The starting design is a 77-residue helical minibinder modelled against an SMI1/KNR4 family protein from unclassified Prevotellaceae. All structures and binding outcomes described here come from computation, not from measurement.

Target sequence: MISLDRINKLKENGWWYDTPSEEYISALRELGIDPNSAIGQFYIHAEDGPTFTSKGVVLYHICWFLLFSTYELDMLRASDGLGLPKEFIPLDSFEGEVGFFYNKQTEEVFQFSLNRSTENTTQLAIIAKWDTFNLFLDWYL

Starting binder sequence: SAYERFLESLRELEENSSEETLAEFFRYRSEFILYAFKHLPPEEYDYFRRRYFTRGFLPYISQYGRRLRRRGKFRRR

This is the structural model for those sequences.
Amino acid sequence: MISLDRINKLKENGWWYDTPSEEYISALRELGIDPNSAIGQFYIHAEDGPTFTSKGVVLYHICWFLLFSTYELDMLRASDGLGLPKEFIPLDSFEGEVGFFYNKQTEEVFQFSLNRSTENTTQLAIIAKWDTFNLFLDWYL
Amino acid sequence: SAYERFLESLRELEENSSEETLAEFFRYRSEFILYAFKHLPPEEYDYFRRRYFTRGFLPYISQYGRRLRRRGKFRRR
């Protein structure tokens, strides 16, 4: 669930809709995300076009990308390109080889950075971690 | 090429913004990024990354979605 304080911040940004999106509820179920979870409640109620921008950080509206664009390519990059377990889903476009990922099993959010070395190895470094999506929202908003 | 399709989609978005041109822009961008990441030599990938995959570029693009939303031409009118 999203707290009243967080809902108020979303309303201040002009992103909040009291009526949840039925299309986005269906998209969440396709992704294996509970619409009643914090991340589920965020995406079914909040929207600012296909993306959100706060503090210079752009996030996808992942339901919009699943339904109307190419979220499957972002998921493919996460699994095949970055070697992440399948429970990780991307929250952005991995700009500058840095991006945010949600773990569907633990509800954690990670910020990973990719370092492509001269030794031709690819490794992910953990830049930041939030124990819950709500804590991530506290940081992002 | 993936690069040429990406550039054309950016031009179409800038000239005729709509939910459809936004969706196609993000599609071709994702296809180009995935191709570049997997197949280009590191220095060639870095060239495109510095020009098109920067933290300043996406805020510029996001404004088209916000404008469409304000005009009631995006999903939640």

The binder's second helix runs along the target. At one end, its Leu22, Ala23 and Phe26 cover a hydrophobic patch formed by target Pro50, Trp64 and Phe65. Further along, its Ser30, Glu31 and Leu34 gather around target Leu73, and its Phe37 reaches target Gly81, Leu114 and Arg116. The third helix meets target Glu97, and the fourth crosses a strand at target Val58. In the binder's tail, Phe74 rests between the target's Glu47–Pro50 loop and Trp64, while Arg76 forms a salt bridge with target Glu47. Each mutant is made from the working design, the best so far, and compared with it.

Phe26Trp ranks about level with the starting design and is not kept. The phenylalanine lies against target Pro50, Trp64 and Phe65, whereas the larger indole keeps Phe65 and exchanges the others for Tyr60. The patch seems to accept either aromatic ring without rewarding extra size.

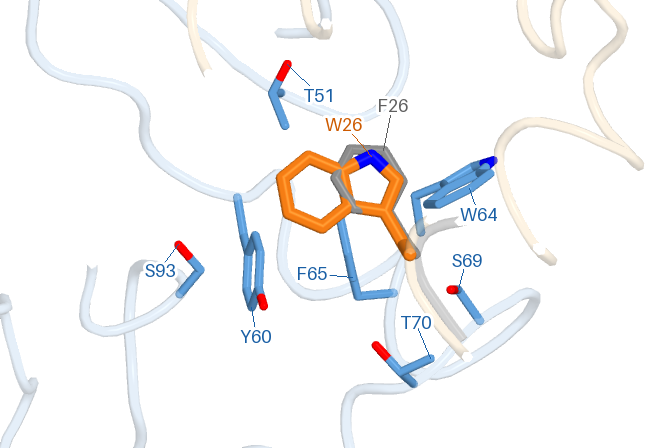
Phe26Trp near target Tyr60, Trp64 and Phe65, with the old side chain in gray, the new one in orange and target residues in blue. Each close-up shows one of several predicted models, with close polar atoms joined by dashes; the description keeps to bonds found in a majority of the models.

Glu19Val/Arg76Tyr ranks worse. Binder Glu19 gives up a hydrogen bond to target Trp64. Replacing binder Arg76 removes its salt bridge to target Glu47 and its hydrogen bonds to the backbone of Thr19 and Ile44. Neither new side chain finds a lasting partner, so either loss could be responsible.

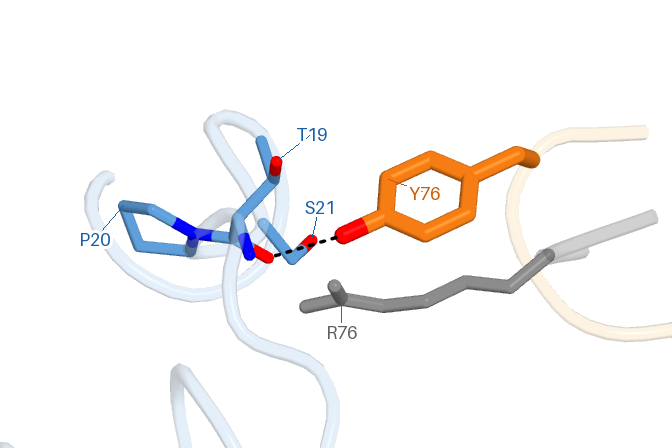
Arg76Tyr near target Thr19, Pro20 and Ser21, with the old binder laid onto the new pose.

The mutant Ala23Arg/Phe37Trp also ranks worse. The new arginine reaches target Trp64 and Phe68 but lacks the alanine's backbone hydrogen bond to target Ser69. The tryptophan touches only target Gly81, letting go of Leu114 and Arg116. Added bulk may fit poorly at one or both of these helix positions.

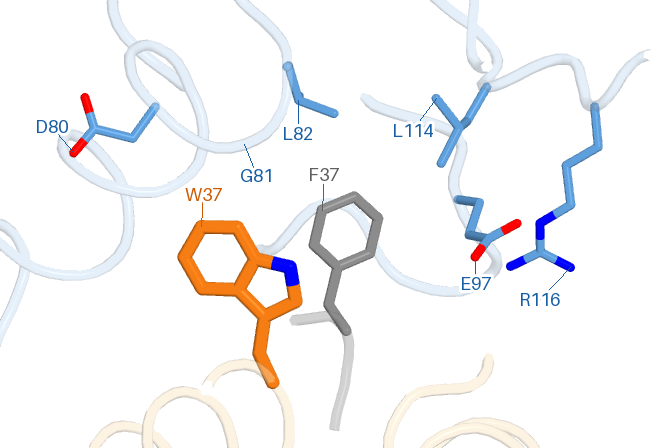
Phe37Trp beside target Gly81, Leu82, Leu114 and Arg116.

With Arg29Trp/Tyr45Phe/Leu58Ala/Phe74Met, the design ranks far worse. It has no reliable pose, so only the old contacts offer clues. The swaps remove the charge that pairs with target Glu95, the hydroxyl available to target Glu97, much of the side chain covering target Val58, and the ring beside target Pro50. Their separate costs are unknown.

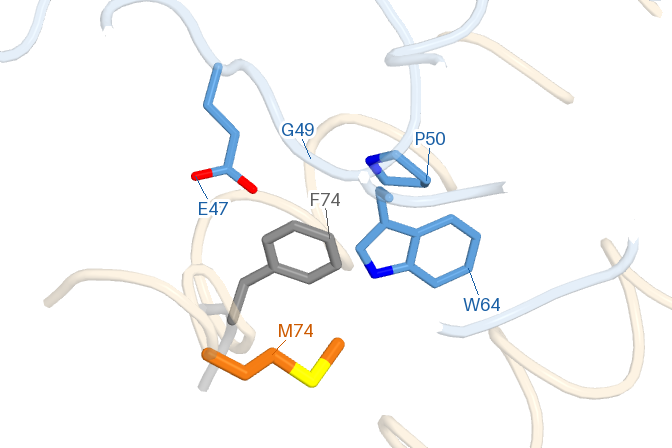
Phe74Met laid onto the earlier design's pose, with target Glu47, Gly49, Pro50 and Trp64.

Phe74Arg on its own ranks far worse, and the binder again cannot be placed with confidence. The original ring lies against target Glu47, Gly49, Pro50 and Trp64. An arginine might look attractive beside a glutamate, but glycine, proline and tryptophan offer a largely nonpolar surface that probably suits a flat, uncharged ring.

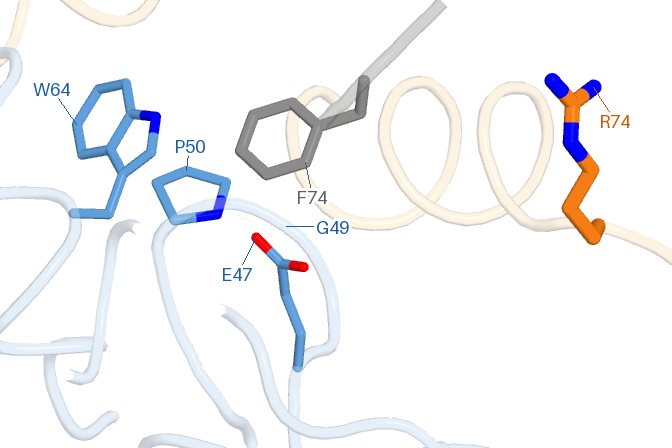
Phe74Arg laid onto the earlier design's pose, among target Glu47, Gly49, Pro50 and Trp64.

Ala23Ser/Phe74Tyr ranks far worse too, with no dependable pose to inspect. Each swap adds just a hydroxyl, but both original side chains touch target Trp64. Burying polar groups there may cost more in lost contact with water than the interface can repay.

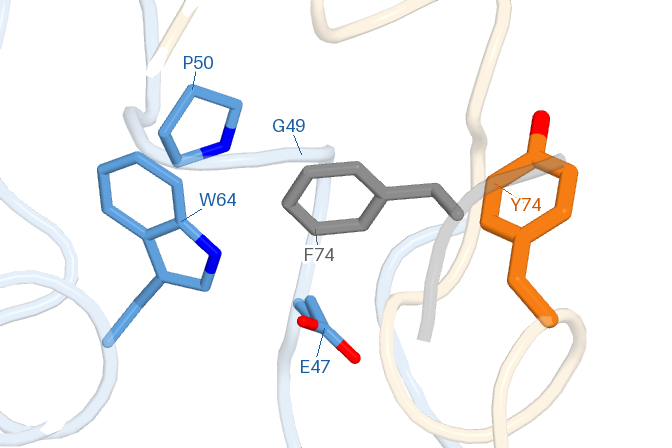
Phe74Tyr from the double mutant, laid onto the earlier design's pose near target Pro50 and Trp64.

The single swap Arg76Gln ranks worse. Glutamine only grazes target Tyr17, where arginine lay against Tyr17 and Ser21, bonded to the target backbone and paired with Glu47. Binder Phe74 also loses touch with target Glu47. Together with the earlier tyrosine, this suggests that the site favors arginine's reach and positive charge.

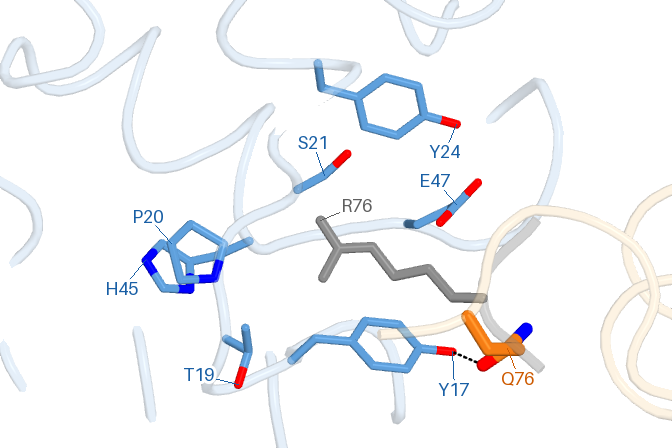
Arg76Gln near target Tyr17, Thr19, Ser21 and Glu47.

Taken alone, Phe74Tyr ranks worse. The ring keeps its neighbors and even adds hydrogen bonds to target Glu47 and Trp64, so the contacts do not explain the decline, though the cost of burying a hydroxyl might. The steeper fall of Ala23Ser/Phe74Tyr implies that the serine does additional harm in that pairing.

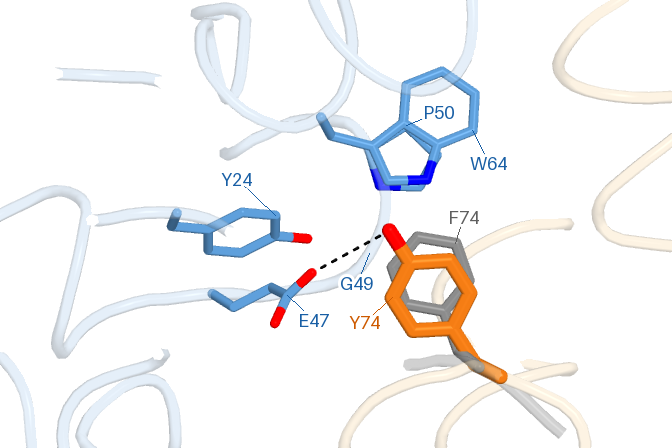
Phe74Tyr with target Tyr24, Glu47, Gly49, Pro50 and Trp64.

Phe53Trp/Leu58Met ranks better and becomes the working design. Binder position 53, in a loop, keeps its backbone-to-backbone hydrogen bond with target Gly96. On the fourth helix, methionine retains leucine's contacts with target Val58 and Glu95 and extends to Ser93. Its flexible chain may follow this surface more closely, but neither swap is tested alone.

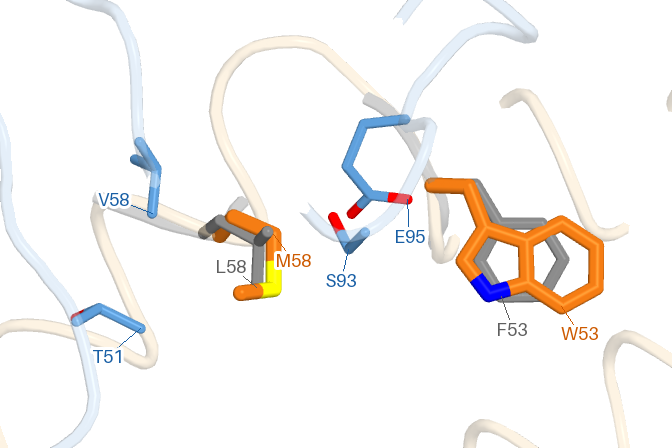
Leu58Met and Phe53Trp with target Thr51, Val58, Ser93 and Glu95.

Against this new working design, Glu19Leu/Arg27Pro/Glu31Met/Ser62Ile ranks far worse and yields no trustworthy pose. Proline at binder position 27, which faced target Thr70, is likely to disrupt the second helix. The swaps at 19 and 62 also remove side chains that hydrogen-bond to target Trp64 and Thr51, so the proline is only one suspect.

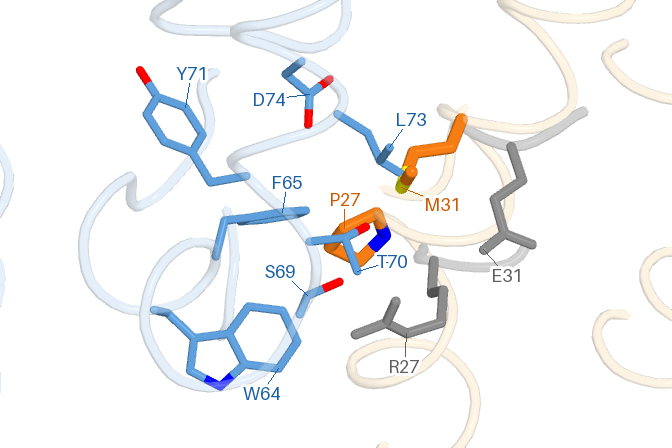
Arg27Pro and Glu31Met laid onto the earlier design's pose, near target Thr70 and Leu73.

Glu19Pro/Tyr45His/Ser62Ala/Arg66Asp ranks worse. The original residues hydrogen-bond to target Trp64, Glu97, Thr51 and Thr53, respectively, and none of those bonds survives. The alanine settles against target Val58, while the other replacements make only faint contact. Binder Asp66 also brings a negative charge to a position that touched target Asp48, which may add repulsion.

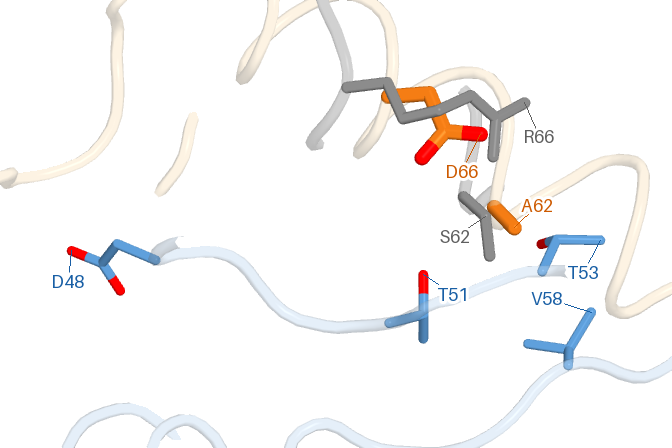
Ser62Ala and Arg66Asp with target Asp48, Thr51, Thr53 and Val58.

Ile33His ranks better and is carried forward. On the second helix, isoleucine leaned on target Arg77, whereas histidine lightly brushes Arg77, Ser93, Phe94 and Glu95. Nearby, binder Leu34 gains target Leu76 and binder Phe37 gains target Leu82. A polar ring may suit these partly polar surroundings and let the helix settle, even though binder Arg29 now sits near the like charge of target Arg77.

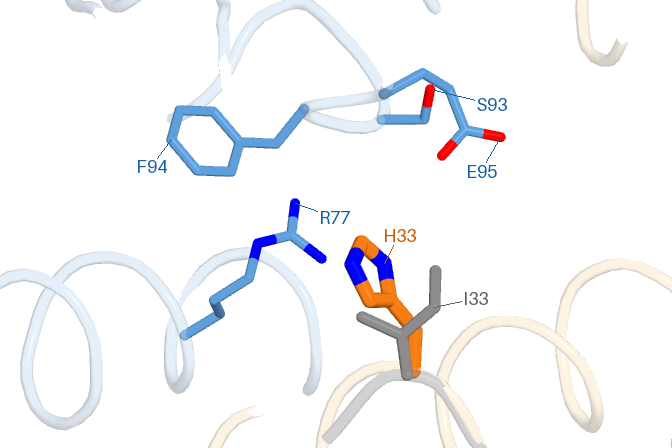
Ile33His among target Arg77, Ser93, Phe94 and Glu95.

The mutant Glu19Tyr/Phe37Gln/Arg75Met/Arg77Phe ranks far worse. In the working design, binder Arg75 pairs with target Glu23 and lies against Trp64 and Phe68, and methionine keeps none of this. Binder Gln37 leaves the nonpolar patch of target Gly81, Leu82 and Leu114 for target Arg77, and binder Tyr19 touches target Trp64 without a hydrogen bond. New contacts from binder Phe77 to target Ser21, Glu23, Tyr24 and Phe68 apparently cannot compensate.

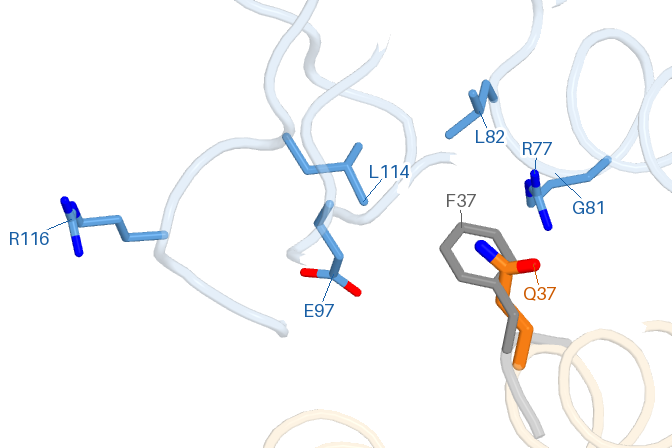
Phe37Gln near target Arg77, Gly81, Leu82 and Leu114.

Arg27Gln/Arg49Tyr/Phe57Trp/Arg75Glu likewise ranks far worse, and its placement is uncertain. It removes arginines that meet target Thr70, Glu97 and Glu23, and enlarges a ring that only skimmed target Glu95. Reversing the charge opposite target Glu23 is a plausible cause, although the other swaps may contribute.

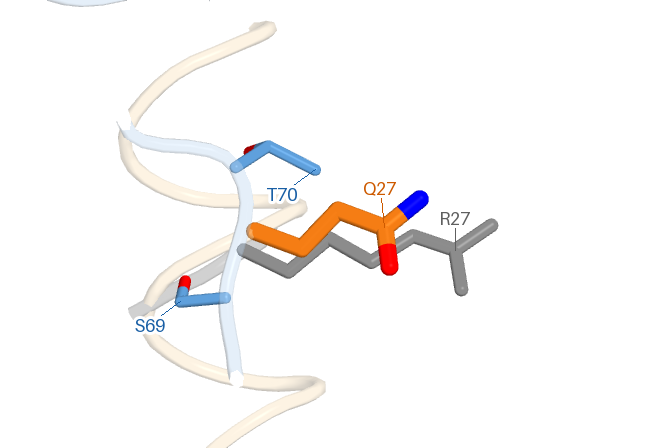
Arg27Gln beside target Ser69 and Thr70.

With Ser62Asp/Arg75Gly, the design ranks worse. The aspartate keeps the hydrogen bond to target Thr51 and adds one to Thr53, but binder Arg66 loses its hold on target Thr53 and Asp48. Glycine gives up the tail's salt bridge to target Glu23 and its aromatic neighbors. A new hydrogen bond has to be weighed against everything lost around it.

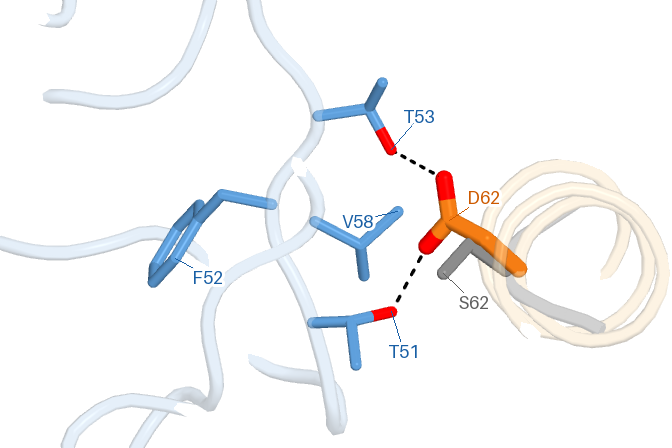
Ser62Asp with target Thr51, Phe52, Thr53 and Val58.

Phe26Gln ranks far worse. Glutamine makes no stable contact where the ring covered target Pro50, Trp64 and Phe65. The binder shifts, and even its distant Tyr45 and Met58 lose packing against target Glu97 and Glu95. Since tryptophan is tolerated here, a large hydrophobic ring appears to anchor the pose.

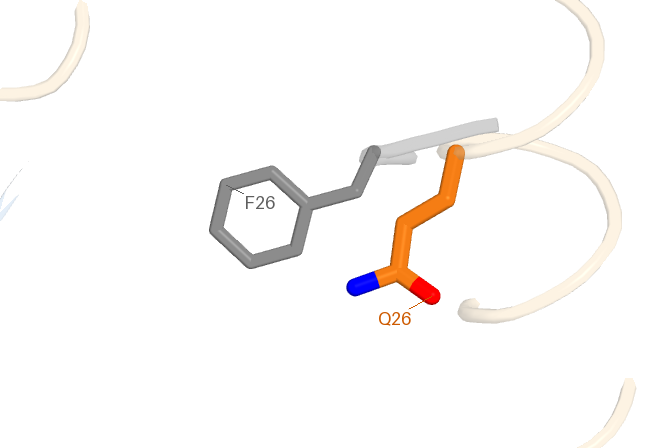
Phe26Gln with the old binder laid onto the new pose and no target residue close enough to draw.

Arg27Lys/Ser30Ala/Phe37Leu/Pro59Leu ranks better, and all four swaps join the working design. Lysine stays on target Thr70 and alanine on target Leu73. Binder Leu37 holds target Gly81 and Leu82 but not Leu114, and binder Leu59 covers target Gly56 as well as Val58. The gain comes although binder Ser62 loses its hydrogen bond to target Thr51. Alanine and leucine favor helices more than serine and proline do, so steadier helices and better nonpolar packing may both help, but no single swap can be credited.

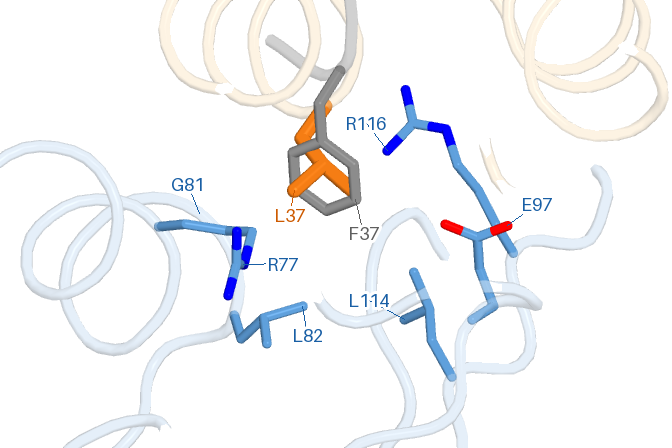
Phe37Leu near target Gly81, Leu82, Leu114 and Arg116.

Leu22Met/Leu40Val ranks worse. Methionine keeps target Pro50 and adds Trp64, while the valine's backbone hydrogen-bonds to target Arg116, which leucine scarcely reached. Elsewhere, binder Leu37 loses target Leu82 and binder Arg77 loses a bond to the backbone of target Thr19. With gains and losses so mixed, the contacts give no clear explanation.

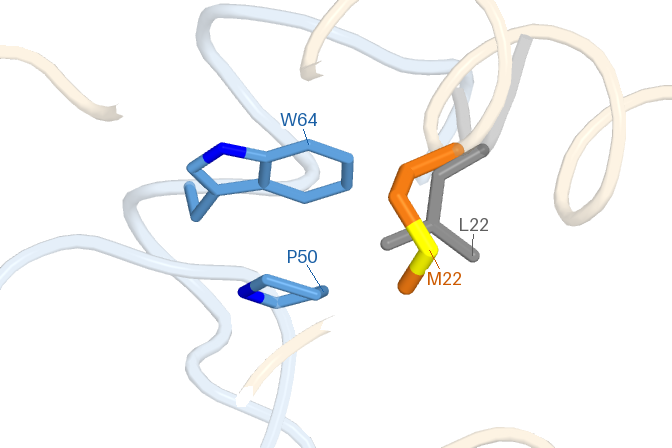
Leu22Met beside target Pro50 and Trp64.

The best design overall carries Arg27Lys/Ser30Ala/Ile33His/Phe37Leu/Phe53Trp/Leu58Met/Pro59Leu. It ranks far better than the starting design, and its interface is predicted with confidence.

Final binder sequence: SAYERFLESLRELEENSSEETLAEFFKYRAEFHLYALKHLPPEEYDYFRRRYWTRGFMLYISQYGRRLRRRGKFRRR

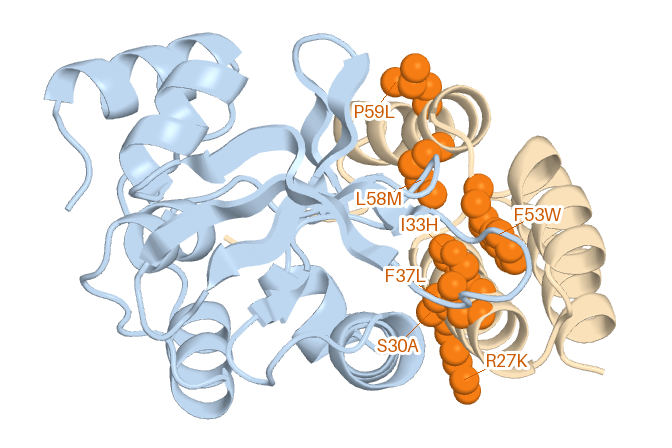
The final complex, with the target in pale blue, the binder in pale orange and side chains that differ from the start as orange spheres.

The predictions favor a binder that covers the target's Pro50 and Trp64 region with hydrophobic rings: phenylalanine or tryptophan at position 26 and phenylalanine at 74, with a small alanine at 23. They also favor an arginine-rich tail facing the target's acidic Glu23, Glu47 and Asp48. The exact pairings vary between models, and in the final one binder Arg77 occupies the site by target Tyr17, Thr19 and Ile44 that binder Arg76 held at the start. Binder Glu19, Tyr45 and Arg66 supply hydrogen bonds to target Trp64, Glu97 and Thr53, though they are changed only in combinations.

The predicted gains lie away from those anchors. Histidine at binder position 33, beside target Phe94, is the only one shown by a single swap. The others come in groups: methionine at 58 by target Val58 together with tryptophan at 53, then alanine at 30 and leucines at 37 and 59, facing target Leu73, Leu82 and Val58, together with lysine at 27. The predictions disfavor glutamine at 26, a charge or hydroxyl at 74, and loss of the arginine at 76. Less directly, they argue against proline within the second helix, tryptophan or glutamine at 37, and acidic side chains facing the target's own.